Redesigning a minibinder against a RusA family endodeoxyribonuclease

The target was a RusA family crossover junction endodeoxyribonuclease from Lactobacillales, or possibly one domain of it.

Target sequence: MKYVFDIMPVPQGRPRFARRGKFTQTYDPPKSKKFKGELAELAREQLTERPFYAGKHVPIEVHLRFYIPLLKSFNKTKRDMALNGYLRPPTRPDIDNYLKGTLDGLNGIFWEDDGQIVEIQAGKHYSDNPRIEMEIKEIGYE

The starting binder, 67 residues long: EAEIISSDRFRATVYQNGEESVEEIDRERIEDMGLDPFLKDDGPFALTLYLDPDGNITSLRVRRLPQ

Here is the predicted structure of the unmutated complex.
Amino acid sequence: MKYVFDIMPVPQGRPRFARRGKFTQTYDPPKSKKFKGELAELAREQLTERPFYAGKHVPIEVHLRFYIPLLKSFNKTKRDMALNGYLRPPTRPDIDNYLKGTLDGLNGIFWEDDGQIVEIQAGKHYSDNPRIEMEIKEIGYE
Amino acid sequence: EAEIISSDRFRATVYQNGEESVEEIDRERIEDMGLDPFLKDDGPFALTLYLDPDGNITSLRVRRLPQ
Repeated sequence: MKYVFDIMPVPQGRPRFARRGKFTQTYDPPKSKKFKGELAELAREQLTERPFYAGKHVPIEVHLRFYIPLLKSFNKTKRDMALNGYLRPPTRPDIDNYLKGTLDGLNGIFWEDDGQIVEIQAGKHYSDNPRIEMEIKEIGYE
Repeated sequence: EAEIISSDRFRATVYQNGEESVEEIDRERIEDMGLDPFLKDDGPFALTLYLDPDGNITSLRVRRLPQ
């Protein structure tokens, strides 16, 4: 099953830990928190038209593609290379930052428990149409 | 592929510039990647990272392995 989320991908920044006083706490930056909420809303809307839910113990594969906008500083050559896939987004944040925030935002919407996920593939790409694409399937059915 | 070396160290297959290598990754790094679900049951898993020439991760694949 394939889904397209018309949302700007937002990397979860580096909020690994923020120290306040005598203890360490973690929290999402405001952009990441808003992104997760908006992604969850888009996901629930998509499920109305294309139902999918992997129930408890059903193993699933998830393939994610993050389409990132081109930089305004790109000249024509860099734009062409980016759109043809020869130039990948080379700067931080890495794919893992996009992956973490997206999985957090989708958890419990398409599947009951993230422990059901037996395979993830994820990549980032340049595009004139920033978005997140997801393919999801249950393992054992063809 | 990621292998369990100890409770807090793992091996990942890394592709960069068309070359394959193996790098060790600690548990904290796996958790920072958002791959906690693969740590829950101590089962084996494979982790593959694809790097650009500057060392940034452009794509990844993680897969649970049979016992």

The site combined an exposed target strand, E119 to K124, with the residues just before it and a helix bearing I95, D96 and L99. The binder's fifth strand paired with the target strand, backbone to backbone. Binder residues F38, I57, L60 and V62 covered hydrophobic surface, while R29, K40 and R61 formed salt bridges with acidic target residues.

All structures and binding outcomes here were computational predictions, and none was measured. Each mutant was built from and compared with the parent sequence, meaning the best design up to that point. Replacements always refer to the binder.

1. M33Y/R63F ranked far worse than the starting binder. M33 had rested against target D96, and R63 against target E119. The mutant could not be placed reliably, so its contacts were unknown. Aromatic rings may have fitted poorly beside these acidic residues, but either replacement could have been responsible.

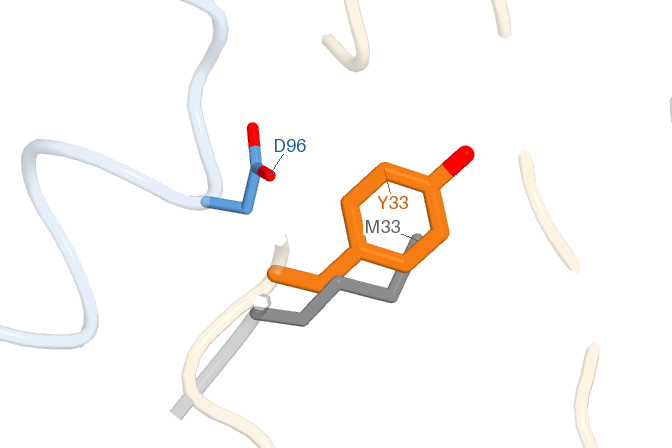
M33Y near target D96, with the mutant overlaid on the parent pose; close-ups show the old side chain in gray, the new in orange and target residues in blue. Only one of the repeated predictions is pictured each time, with dashes for its possible hydrogen bonds; a bond that most other predictions lack is treated as absent in the text.

2. M33R/F38S/I57N also ranked far worse. Binder F38 had covered target I117, V118 and I120, while I57 had lain against target I95. No dependable complex emerged. Small polar side chains probably served these hydrophobic surfaces badly, although the arginine introduced near target D96 may also have contributed.

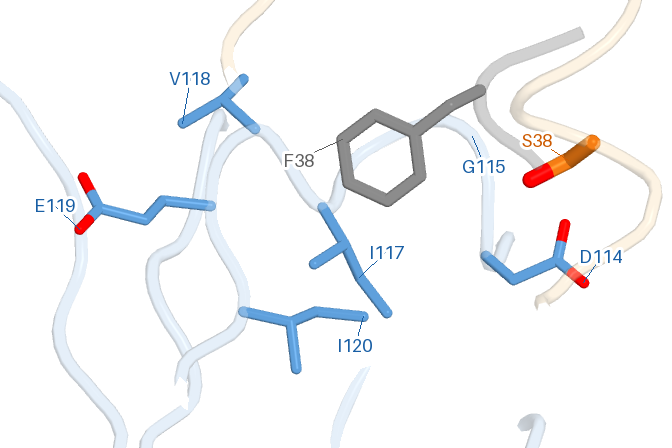
F38S overlaid on the parent pose, with target D114, G115 and I117 to I120.

3. T58E/R64K ranked better and became the parent sequence. T58 had shared a backbone hydrogen bond with target K124, whereas E58 only brushed target I95, G123 and K124. K64 kept the arginine's links to target G115 and V118 but lost its hydrogen bond to the I117 backbone. Glutamate near a lysine may have been electrostatically helpful, but the contacts did not explain the gain.

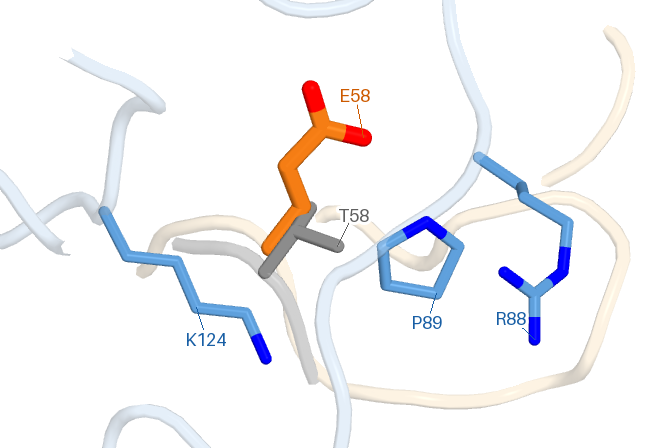
T58E with target R88, P89 and K124.

4. With L39V/K40R/N56H the design ranked better again, and all three replacements were carried forward. Binder N56, originally against target P90, only grazed D94 in the parent sequence; H56 settled against both R92 and D94 of that target loop. R40 kept the salt bridge to target D114 but not to D113, and position 39 made no lasting contact before or after. The broader histidine ring was a plausible source of the gain, though it was never tested alone.

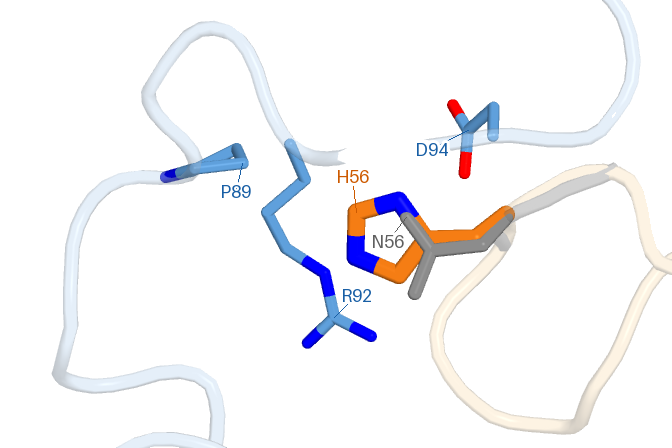
N56H with target P89, R92 and D94, the old binder overlaid on the new pose.

5. E23G/D32A left the ranking about level and was not kept. Position 23 had no stable target contact in either form. Binder D32, which had bridged to target R16 at the start, now only skimmed K100, and alanine lightly touched target D96 and K100. Apparently there was little to lose.

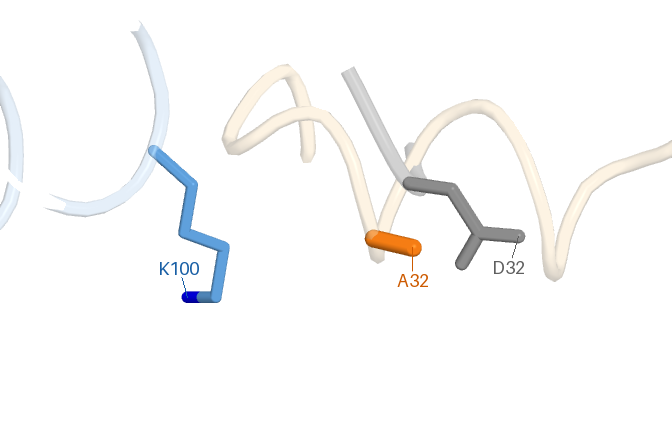
D32A beside target K100.

6. H56M/E58R ranked about the same, so the parent sequence stood. Methionine lay against target R92 and D94 as histidine had, suggesting that a ring was not essential. R58 retained the backbone hydrogen bond to target K124 that E58 made in the current parent. It also reached target R88, where repulsion between positive charges may have offset the added packing.

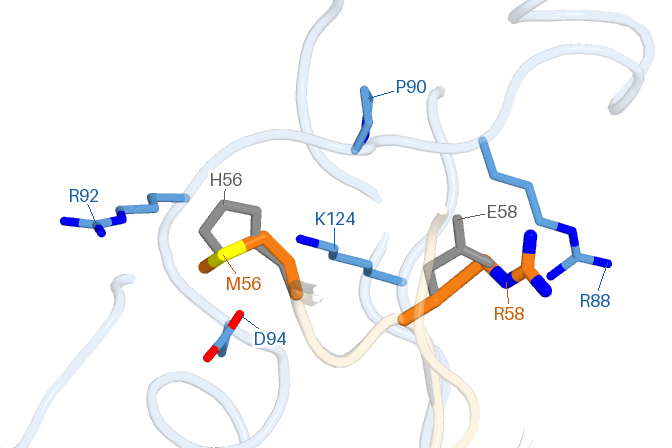
E58R and H56M with target R88, P90, R92, D94 and K124, the old binder overlaid on the new pose.

7. D26T/E28A/D32A made no real difference to the ranking and was set aside. Positions 26 and 28 had no persistent target contact before or after, since E28's initial salt bridge to target R16 had already gone. A32 stayed peripheral, and binder E58 gained a contact with target R88. These three acidic side chains seemed dispensable.

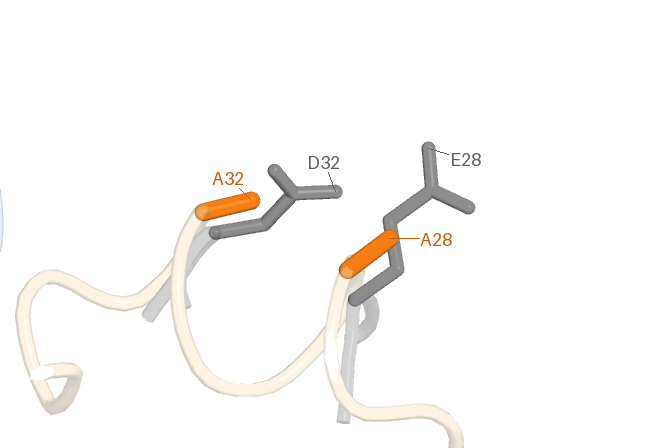
D32A and E28A, with no target residue near enough to draw.

8. The mutant M33L/I57F/L60Q ranked far worse. Binder L60 had nestled among target I95, L99 and A122, with I57 also against I95 and M33 against D96. The new pose was too uncertain to interpret. Burying a polar glutamine among hydrophobic side chains was a likely cost, though the altered shapes at 33 and 57 could also have mattered.

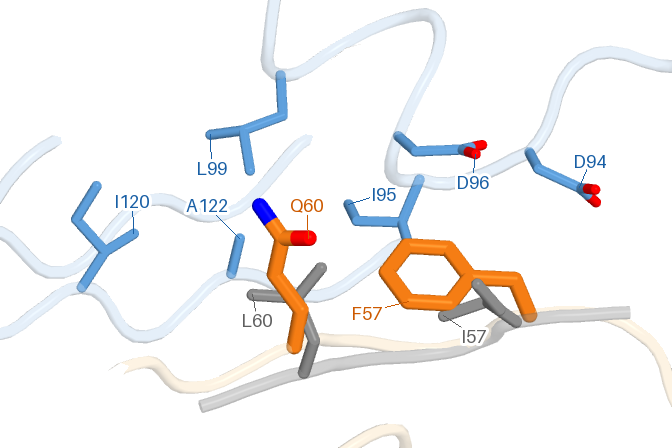
L60Q and I57F overlaid on the parent pose, with target D94, I95, D96, L99, I120 and A122.

9. L35Y/F38N came out far worse. Binder L35 had sat at the edge of target L99 and I120, and F38 had spanned target I117 to I120. The prediction gave no trustworthy arrangement. Asparagine probably could not replace the ring's broad nonpolar surface, and tyrosine may have crowded the same patch.

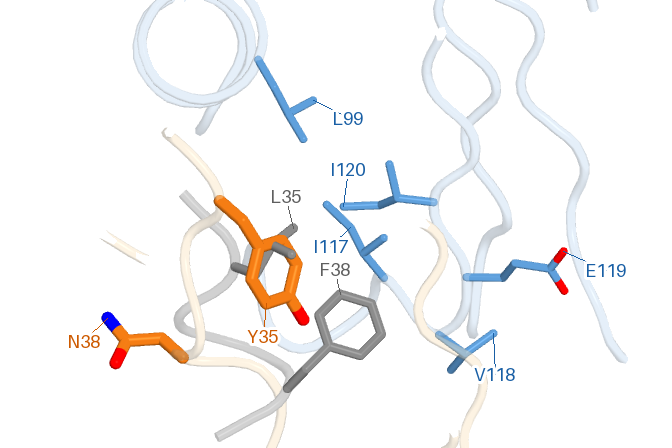
F38N and L35Y overlaid on the parent pose, with target L99 and I117 to I120.

10. R29V/D32A/F38M ranked far worse. The salt bridge from binder R29 to target D96 disappeared, and V29 merely grazed target F17. A32 met target P15, while M38 reached the same residues as phenylalanine. New contacts from binder L35 to target L99 and from R40 to target D113 did not compensate. Because D32A had been tolerated twice, the lost bridge or the lost aromatic ring was the likelier cause.

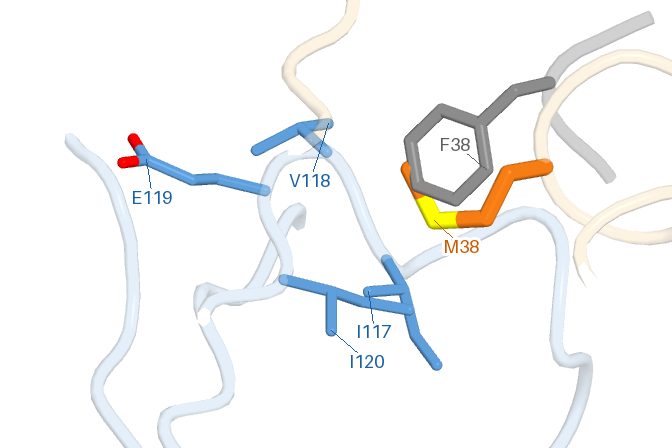
F38M with target I117 to I120, the old binder overlaid on the new pose.

11. For G34Y/L35W/P37R, the ranking was far worse. Binder G34 had lightly touched target K100 and L103, L35 had bordered L99 and I120, and P37 had leaned on D114. No reliable placement was found. Three larger side chains may have overfilled this region, and removing glycine and proline could have changed the backbone around the start of the second helix.

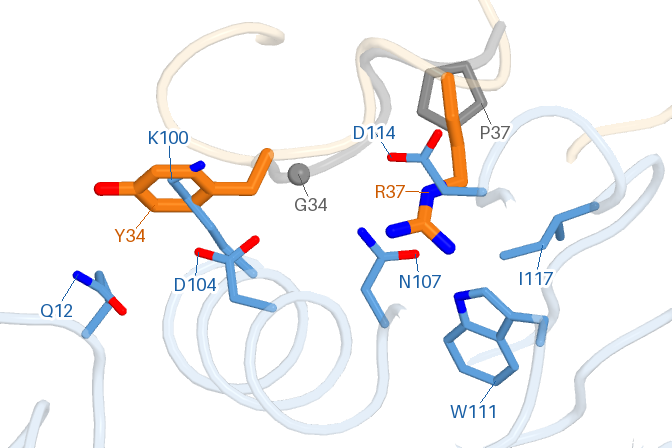
G34Y and P37R overlaid on the parent pose, with target residues including K100, D104, W111 and D114.

12. S59T/V62Y ranked far worse. Position 59 remained marginal to the interface. Y62 kept valine's packing and backbone hydrogen bond with target I120 and spread onto V118 and E119. Meanwhile, binder F38 lost those two residues and met target L103 and D114 instead, and binder R40 lost its bridge to D114. The tyrosine appeared to gain contacts at its neighbours' expense.

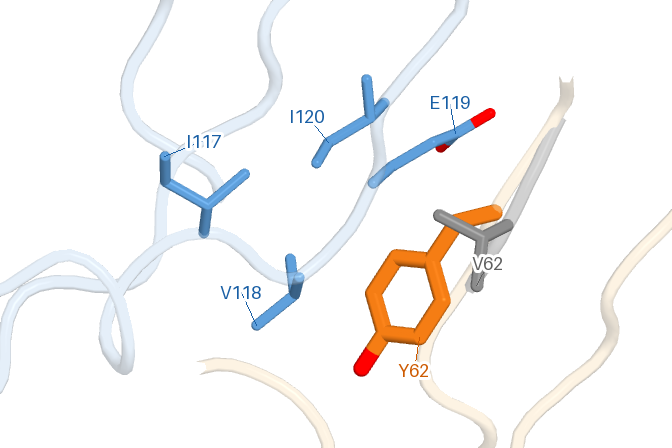
V62Y with target I117, V118, E119 and I120.

13. F38Y/I57L/R61D likewise ranked far worse. Binder R61 had bridged to target E119 and lain along Q121, so aspartate would have put like charges together. The added hydroxyl at 38 and different branching at 57 might also have disturbed hydrophobic packing. The mutant had no credible pose, and these explanations could not be separated.

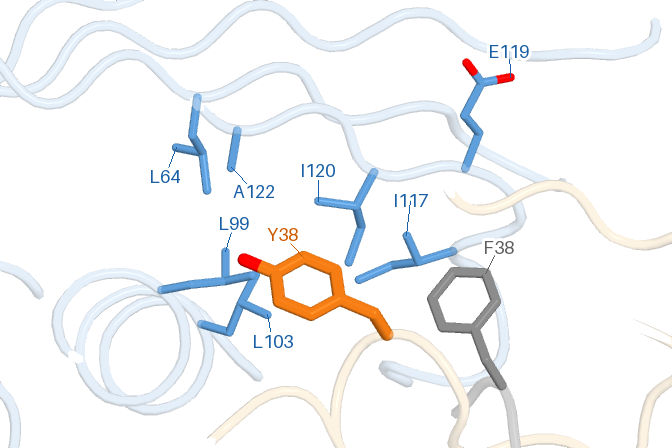
F38Y overlaid on the parent pose, with target residues including L99, L103, I117 and I120.

14. E19R/D32S roughly tied with the parent sequence and was not adopted. Neither side chain at 19 engaged the target steadily, and S32 only brushed target D96 and K100. Even a charge reversal seemed tolerable outside the interface.

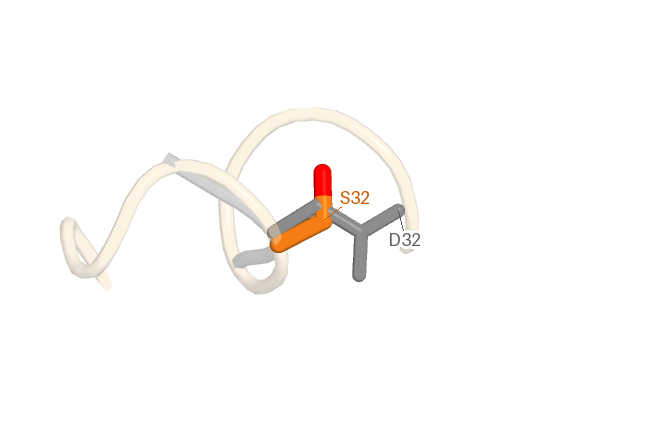
D32S, with no target residue close enough to show.

15. M33I/L35H/K64V ranked far worse. Binder K64 had hydrogen-bonded to the backbone of target G115 and rested on V118, and a valine side chain cannot donate such a bond. The mutant also changed the residue against target D96 and put a polar ring near L99 and I120. Its placement was uncertain, leaving the cause unresolved.

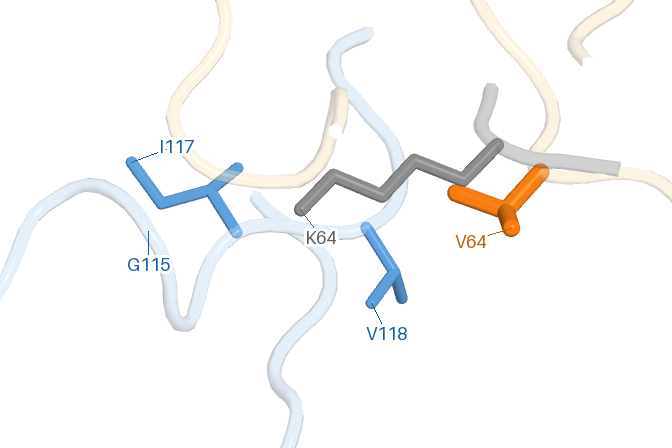
K64V overlaid on the parent pose, with target G115, I117 and V118.

16. P37R/L60G finished far worse than the parent sequence. No convincing complex was predicted. Glycine removed the side chain that had filled the space between target I95, L99 and A122, and may have loosened the binder strand. P37R, beside target D114, appeared only in poorly ranked combinations and could have shared the blame.

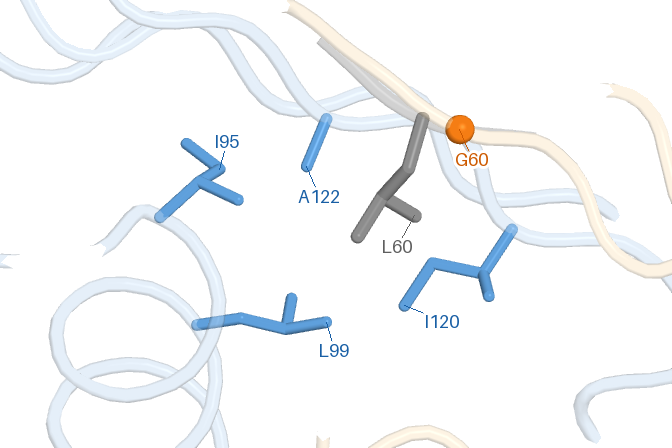
L60G with target I95, L99, I120 and A122.

The best design overall was mutant 4, carrying L39V/K40R/N56H/T58E/R64K. It ranked far better than the starting binder, and its interface was predicted with confidence.

Final sequence: EAEIISSDRFRATVYQNGEESVEEIDRERIEDMGLDPFVRDDGPFALTLYLDPDGHIESLRVRKLPQ

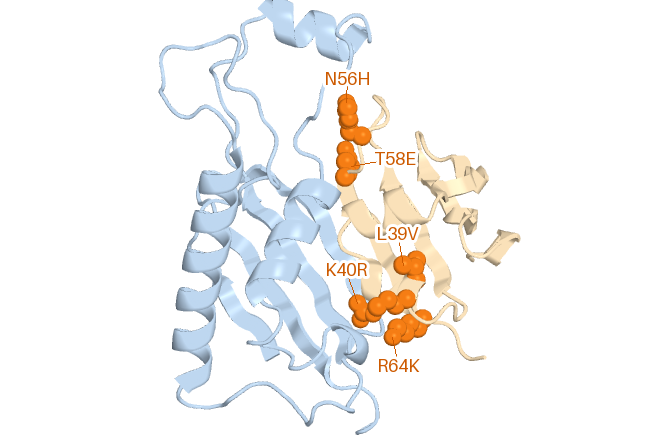
The final complex, with the target in pale blue, the binder in pale orange and side chains that differ from the start as orange spheres.

The predictions favored a binder strand paired through positions 58, 60, 62 and 64 with target K124, A122, I120 and V118, respectively. Around it they favored closely fitting hydrophobic side chains: I57 against target I95, L60 among I95, L99 and A122, a compact V62 on I120, and the F38 ring across I117 to I120. Positive binder residues at 29, 40 and 61 matched target D96, D114 and E119, while K64 supplied a hydrogen bond to the G115 backbone. Histidine or methionine at 56 suited the target's R92 and D94 loop.

Binder positions 19, 23, 26, 28 and 32 tolerated the replacements tried. The predictions disfavored combinations that made the hydrophobic contacts smaller or more polar, added bulk at 34, 35, 37 or 62, replaced M33, or removed the positive charge at 29, 61, 63 or 64. Since every mutant carried several replacements, each of these single-position preferences remained an inference.